The target is a bacterial AMIN domain-containing protein.

Target sequence: MRRLGLSLMAAAMMLATPTLAHRGHGGLTVVVIDPATGGVTVTHRFAAHDVEPALVTVAPDAQPTLDDPAAVSALEAHLDRRFRLEVNGERIDLDHEETDLAGDNIRVDFAGTGTAGGAVRTVRVDLDFFPGVHDDQEQQVNIRAAGVTRTVVFRPGSPAQTVVFTR

Starting minibinder: SLFRGRPFDPGLSDEGAEEFEELEFQEMMVLNEEPDPEERERLVKELDDMMEAILERARRERAAQ

Here is the predicted structure of the unmutated complex.
């Protein structure tokens, strides 16, 4: 779109426009389940600039920037409240483990434990992090157990989704 | 492409899957943030090639077991 070089102001305006379909807003959540131990980890990754507009609502008592530790703490609690996980019908209680702010991105880690020693048959996820911030917000969820990954995608208002791991 | 909302059974170790998922996230960032369509396509192809190499390595490792 910016290849004609004649209109410097037009090129600059085109670079600023958010209307390109493939310039979306999204993140990646990874759920790892260890069937032998029942251990579960959940990692949420986002671009910082997709998250910071949500901080106005998520962290109303803090500055809306990931530079403010209070905003980061509010975000962590918010992600915990807006993410639900069941493995074989059992609700997994997740606790925050770590947050990594690397450059333009944020990674928030959680861990929990379910029943040990059984094959993973079903996993149910319910996720809605930033309703009303970006209409095209997507969160891809990869669920990995015993070397097998199943992937689902959530958009604002998506209902809970269940994936099956049995043959 | 392989990860576009479909069930995917790559047979990766935990370490291989983490490496793959990091590349998946980087590809999302390119798709969402790179404004130049030629550079975007180049970076996506580079990332896709790296992800395919991880899958090929895993296939060879499983065949050797």

All structures and binding outcomes here were computed from models of the complex, and none was measured.

## Variant 1: D9T/G11I

In the binder's short strand, Asp9 lay against target Val148, and Gly11 grazed target Gly147. The prediction placed D9T/G11I above the starting design, and both changes were kept. Thr9 held no consistent contact and Ile11 still only grazed Gly147, so the contacts did not explain the gain. Both residues are β-branched, which may have favored the strand's extended shape.

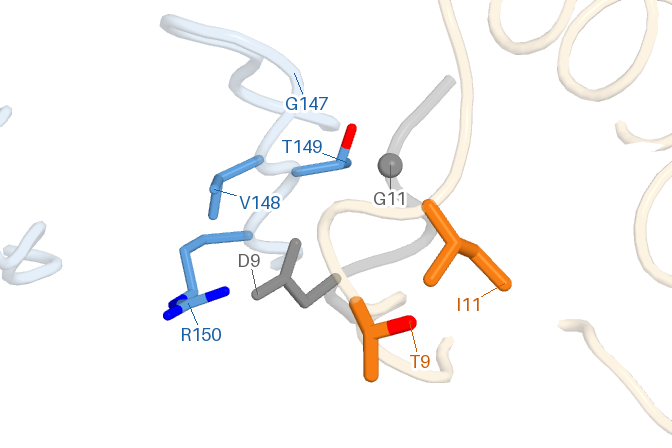
D9T/G11I near target Gly147, Val148, Thr149 and Arg150, with old side chains gray, new ones orange and target residues blue. The close-ups each come from a single predicted structure, whose polar contacts are dashed; the description keeps to bonds found in a majority of the models.

## Variant 2: M28L/N32Y

On the binder's first helix, Met28 rested on target Gly27, Leu28 and Gln140, while Asn32 touched target Gly24 and made backbone hydrogen bonds with it and Arg23. With M28L/N32Y, predicted binding worsened. Binder Leu28 reached only target Leu28, and Tyr32 lay on Gly24 and Gly26 without the backbone bonds. Either loss could have outweighed new contacts between binder Arg4 and Gln140.

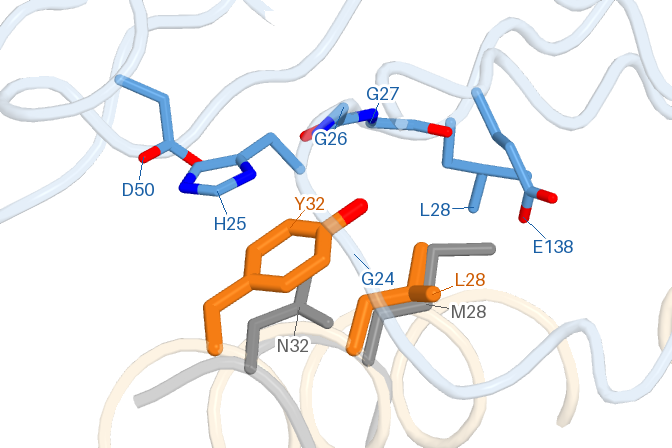
M28L/N32Y with target Gly24 through Leu28, Asp50 and Glu138.

## Variant 3: M28L/R40I

The change at Met28 was now paired with one at Arg40, which sat on the binder's second helix without a lasting target contact. M28L/R40I sharply decreased predicted affinity. The binder shifted, its Leu28 touched only target Gly27, and its Asn32 lost contacts with target Arg23 and Gly24. Ile40 made no regular contact. Leucine had twice covered less than methionine, suggesting a poor fit, though it was never tested alone.

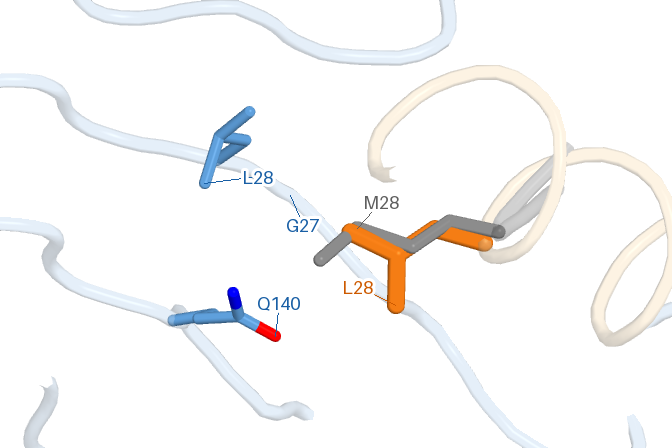
M28L with target Gly27, Leu28 and Gln140.

## Variant 4: P7S/E21A

Binder Pro7, in a loop, brushed target Thr151. Glu21, on the first helix, lay against target Val30 and formed a salt bridge with Arg144. According to the prediction, P7S/E21A made the binder far worse at holding the target. The binder moved, and although Ser7 hydrogen-bonded to target Arg150 and the Thr149 backbone, Ala21 only skimmed the surface. Losing both packing and a charge pair at position 21 was the likelier cause.

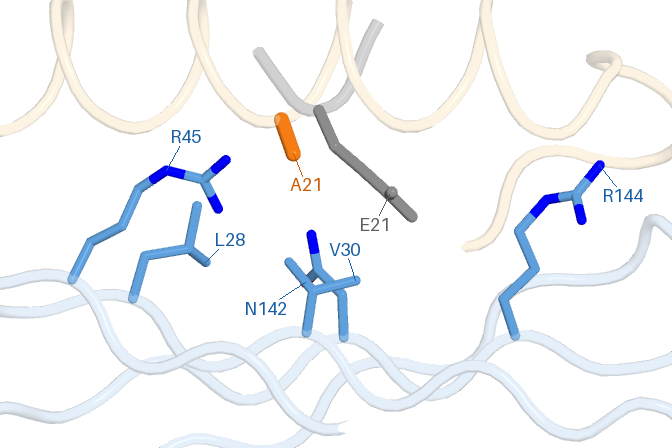
E21A with target Leu28, Val30, Arg45, Asn142 and Arg144.

## Variant 5: R4D/E18D/E24K

Binder Arg4 formed a salt bridge with target Glu138, Glu18 grazed target Arg144, and Glu24 hydrogen-bonded to target Gln140 and Asn142. R4D/E18D/E24K was predicted to fall far below the best design so far. No reliable pose emerged from which to read contacts. The charge reversals were plausible culprits, since Asp4 would face another acid and Lys24 would sit near Arg144.

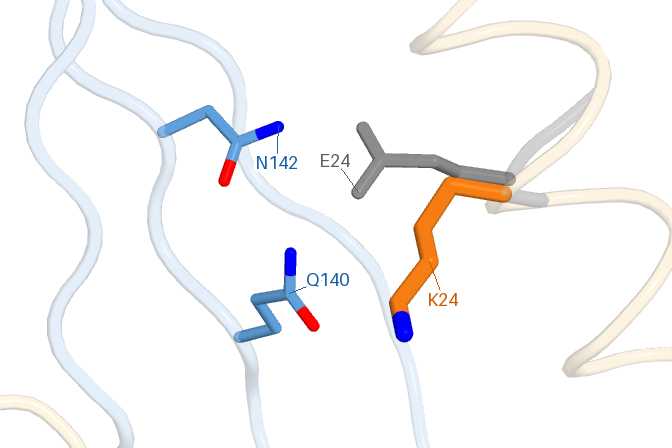
E24K with target Gln140 and Asn142.

## Variant 6: D14Y/E18Y/E33N

Along the first helix, Asp14 paired with target Arg144, Glu18 brushed the same arginine, and Glu33 lay against and hydrogen-bonded to target His49. Modelled binding deteriorated greatly with D14Y/E18Y/E33N, and the binder could not be placed with confidence. Removing three acids opposite an arginine-rich surface probably weakened the attraction, though the added bulk of the tyrosines may also have mattered.

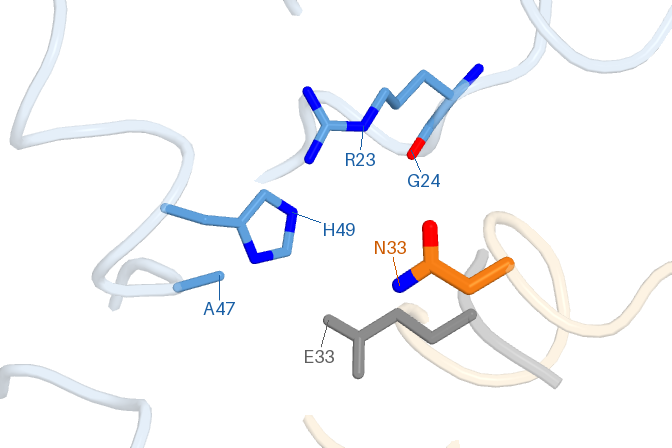
E33N with target Arg23, Gly24, Ala47 and His49.

## Variant 7: A17R/M29I

Ala17 and Met29, both on the first helix, rested on target Arg144 and Ala47 respectively. A17R/M29I lowered the binder's expected affinity. The binder adopted a different pose, with Arg17 grazing target Val32 and Thr41, and Ile29 grazing target Leu20. A long, positive side chain probably could not occupy alanine's place against Arg144, although Ile29 may have contributed.

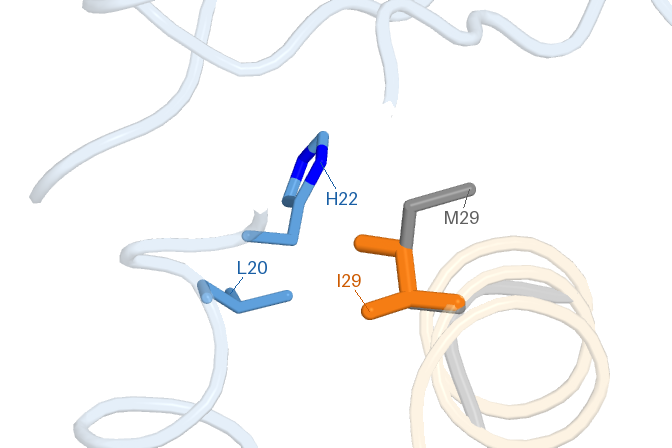
M29I with target Leu20 and His22, the old binder overlaid on the new pose.

## Variant 8: D14G/E18Q

Binder Asp14 supplied a salt bridge to target Arg144, which Glu18 touched only lightly. D14G/E18Q was predicted to hold the target less well. Gly14 made no lasting contact, and Gln18 skimmed target Arg45, Arg107 and Asp109. As the binder shifted, its Glu21 switched from Arg144 to Arg45, and its Glu24 left target Gln140 for Arg144. The remaining acids seemed to compensate incompletely, and glycine may also have loosened the helix.

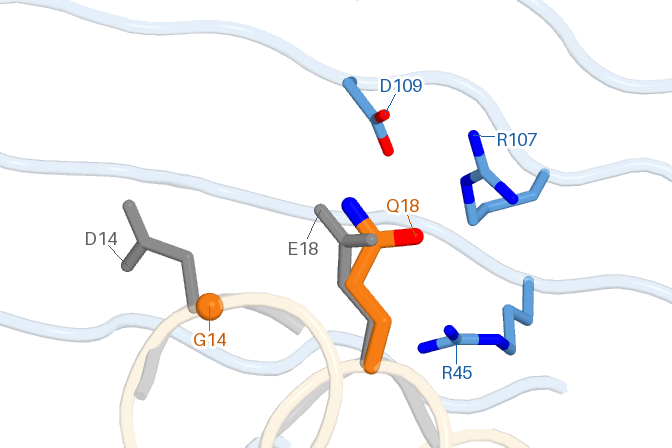
D14G/E18Q with target Arg45, Arg107 and Asp109, the old binder overlaid on the new pose.

## Variant 9: R4A/F25L

Binder Arg4 paired with target Glu138, while Phe25, midway along the first helix, nestled among target Leu28, Arg45, Phe46 and Asn105. The calculation put R4A/F25L well below the best design so far, by a large margin and without a trustworthy pose. Leucine is hydrophobic but lacks a broad, flat ring, so it may have underfilled this patch. The loss of Arg4's charge was an alternative explanation.

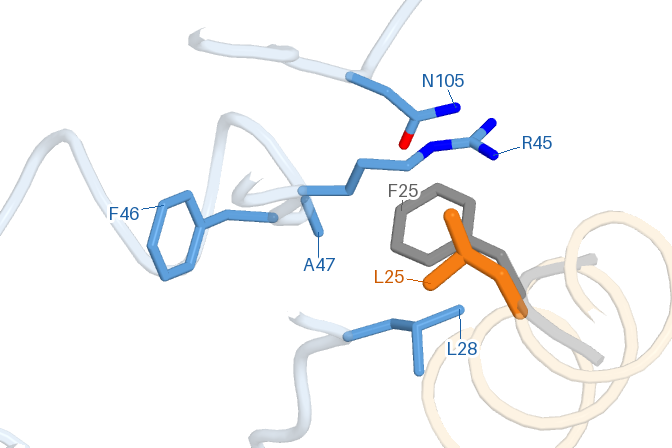
F25L with target Leu28, Arg45, Phe46, Ala47 and Asn105, the variant overlaid on the earlier design's pose.

## Variant 10: F25W/N32Q/R40K

Binder Phe25 occupied that same patch, Asn32 made backbone bonds with target Arg23 and Gly24, and Arg40 had no regular partner. With F25W/N32Q/R40K, predicted binding held about level, and the changes were not carried forward. Trp25 retained the ring's contacts and added target Gly27, which binder Met28 lost. Gln32 lay on target His25 and Gly26, bonding to the latter's backbone, while Lys40 remained unpaired. The patch apparently accepted a larger aromatic ring.

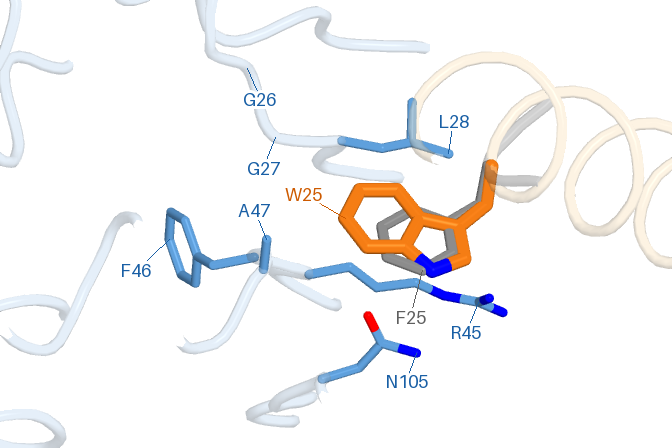
F25W with target Gly26 through Leu28, Arg45 through Ala47 and Asn105, the old binder overlaid on the new pose.

## Variant 11: E22R/L31K/P35D

Binder Glu22 formed a salt bridge with target Arg45, whereas Leu31 and the loop residue Pro35 had no consistent target contact. E22R/L31K/P35D caused a large drop in computed affinity. Arg22 only brushed Arg45, and Lys31 and Asp35 found no partners. The binder shifted, making other salt bridges but losing the hold of its Asp14 and Ala17 on target Arg144. Repulsion between Arg22 and Arg45 was the likeliest trigger.

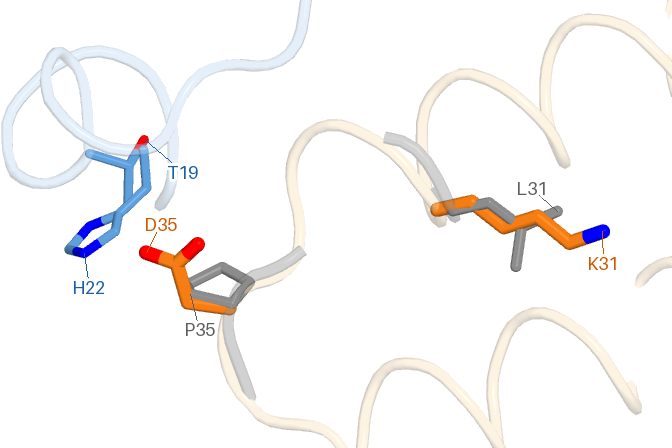
L31K/P35D with target Thr19 and His22, the old binder overlaid on the new pose.

## Variant 12: F25R/L31T/E33Y

On the first helix, Phe25 covered the patch around target Leu28 and Phe46, Leu31 had no steady partner, and Glu33 bonded to target His49. In the model, F25R/L31T/E33Y left the binder much less able to hold the target. Its placement was too uncertain to interpret. Arg25 would have put a positive charge on a partly hydrophobic patch beside target Arg45, though losing Glu33 could also have hurt.

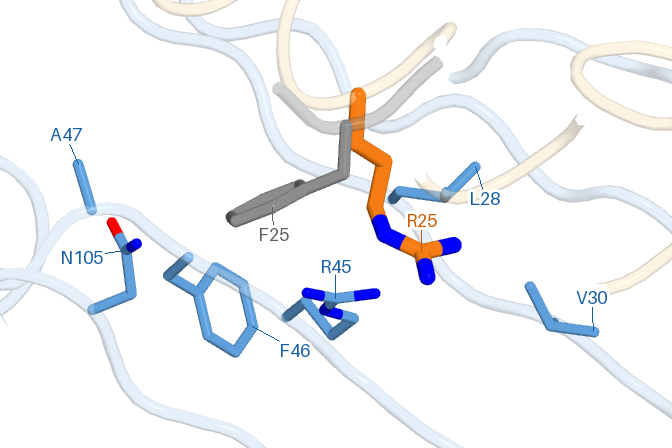
F25R with target Leu28, Val30, Arg45 through Ala47 and Asn105, the variant overlaid on the earlier design's pose.

## Variant 13: E22K/F25L/L31I

Binder Glu22 and Phe25 both engaged target Arg45, through charge and packing respectively, while Leu31 made no regular contact. E22K/F25L/L31I ranked far beneath the best design so far in predicted binding. No dependable pose was found. As in earlier variants, a positive charge at position 22 and leucine at 25 were suspects, but their effects could not be separated.

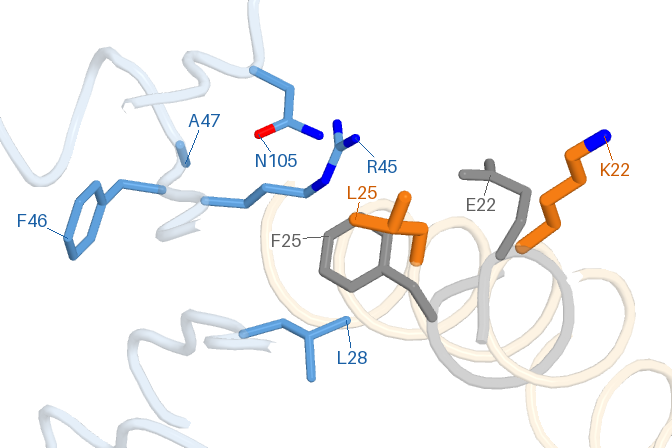
E22K/F25L with target Leu28, Arg45, Phe46, Ala47 and Asn105.

## Variant 14: L12F/E18M/F25L

Binder Leu12 and Glu18 only grazed target Gly147 and Arg144 respectively, in contrast to the extensive packing of Phe25. Predicted binding worsened greatly with L12F/E18M/F25L, and the pose was again uncertain. Leu25 had now accompanied large losses with three different sets of changes. That pattern suggested a need for an aromatic ring, although no variant isolated it.

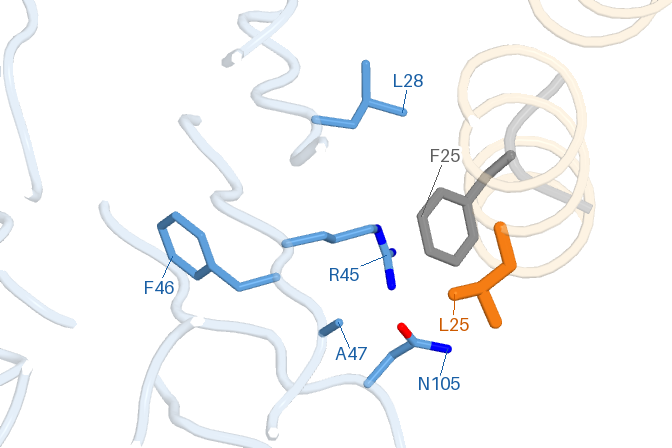
F25L with target Leu28, Arg45, Phe46, Ala47 and Asn105.

## Variant 15: P10E/E18K/M28N

Pro10, in the binder's strand, brushed target Gly147, Glu18 brushed target Arg144, and Met28 rested on target Gly27, Leu28 and Gln140. P10E/E18K/M28N reduced modelled affinity steeply. In a shifted pose, Glu10 had no partner, Lys18 came close to target Arg107, and Asn28 traded packing for a hydrogen bond to the Gly27 backbone. The salt bridges of binder Arg4 and Asp14 disappeared. Charge repulsion and reduced hydrophobic contact probably both contributed.

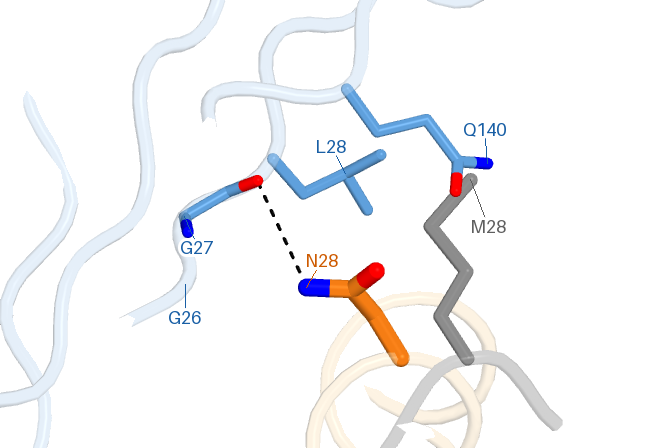
M28N with target Gly26, Gly27, Leu28 and Gln140.

## Variant 16: F8R/P10Y/E21D

Binder Phe8 had no lasting contact, Pro10 grazed target Gly147, and Glu21 engaged target Val30 and Arg144. According to the prediction, F8R/P10Y/E21D held the target better, and all three changes were kept.

Arg8 and Tyr10 made backbone hydrogen bonds with target Thr151 and Thr149 respectively, with Tyr10 also resting on Thr149 and binder Thr9 on target Arg150. Proline has no backbone NH, so replacing it may have let the binder pair with the target's strand. Asp21 preserved the glutamate's contacts and added a hydrogen bond to target Asn142, so either region could have supplied the gain.

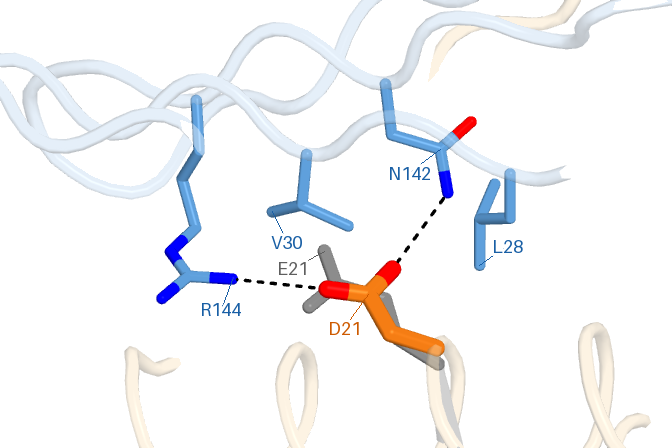
E21D with target Leu28, Val30, Asn142 and Arg144.

## Variant 17: R8Y/Y10D/N32Q

Binder Arg8 and Tyr10 paired with the backbone of target Thr151 and Thr149, while Asn32 now touched target Gly24 and bonded to Asp50. The prediction placed R8Y/Y10D/N32Q far below the best design so far. The binder shifted, Tyr8 and Asp10 only skimmed the target, and Thr9 lost target Arg150. Gln32 bonded to the target's Gly26 backbone, as in variant 10 where it was tolerated, so the lost strand pairing was the likelier cause. Aspartate's weak preference for strands may have played a part.

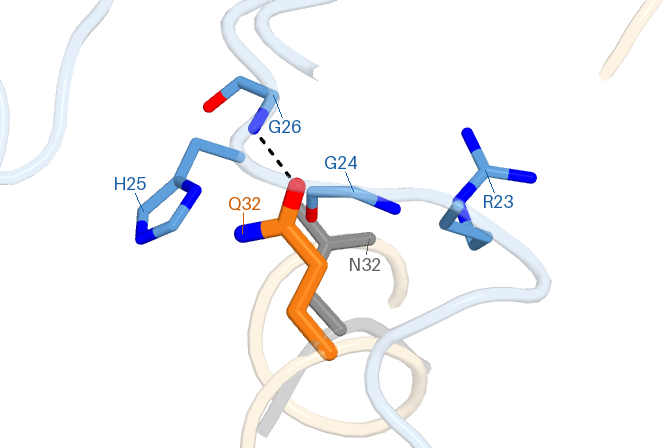
N32Q with target Arg23 through Gly26, the old binder overlaid on the new pose.

## Variant 18: E24Q/M28I

Binder Glu24 hydrogen-bonded to target Gln140 and Asn142, and Met28, a helical turn away, lay on target Gly27, Leu28 and Gln140. With E24Q/M28I, predicted binding improved, and both changes were retained.

Gln24 kept the hydrogen bonds and also leaned on target Leu28, suggesting that the charge was unnecessary. Ile28 preserved the methionine's contacts and added target Gly26. The binder shifted, bringing its Phe3 onto target Gln140 and Val153 and its Leu31 backbone into a bond with target His22, while its Asp14 released Arg144. Broader packing probably outweighed that lost salt bridge, though neither change could be credited alone.

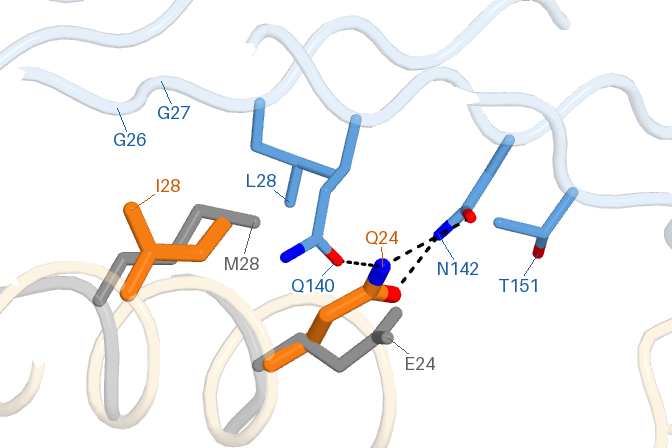
E24Q/M28I with target Gly26, Gly27, Leu28, Gln140, Asn142 and Thr151.

## The final design

The best design overall was variant 18, carrying F8R/D9T/P10Y/G11I/E21D/E24Q/M28I. Its interface was modelled with confidence, and it was predicted to bind far better than the starting design.

Final sequence: SLFRGRPRTYILSDEGAEEFDELQFQEIMVLNEEPDPEERERLVKELDDMMEAILERARRERAAQ

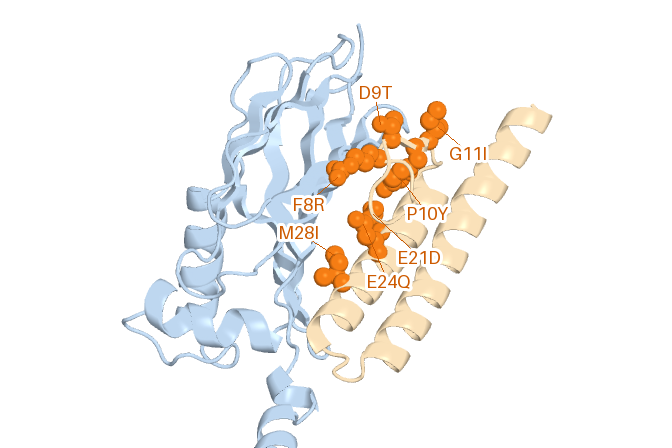
The whole final complex, with the target pale blue, the binder pale orange and side chains that differ from the start as orange spheres.

## What this target wants from a binder

The predictions favored a helix laid across the target's strands, anchored by an aromatic ring at binder position 25 against target Leu28, Arg45, Phe46 and Asn105. Phenylalanine and tryptophan both suited it. Beside it, position 28 did best with isoleucine or methionine covering target Gly27, Leu28 and Gln140.

Around this core, they favored acids at binder positions 21 and 22 facing target Arg144 and Arg45, a small residue at 17, and glutamine or glutamate at 24 bonding to target Gln140 and Asn142. Binder Met29, Asn32 and Glu33 held the helix's far end near target Ala47, Gly24 and His49. At the other end, binder residues 8 to 12 paired with the target's backbone from Gly147 to Thr151, best with Arg8, Thr9 and Tyr10.

The predictions argued against positive charges at binder positions 17, 18, 22, 24 and 25, leucine at 25 or 28, asparagine at 28, alanine at 21 and acids at 10. Because every variant combined changes, these preferences remain inferences, firmest where the same pattern recurred.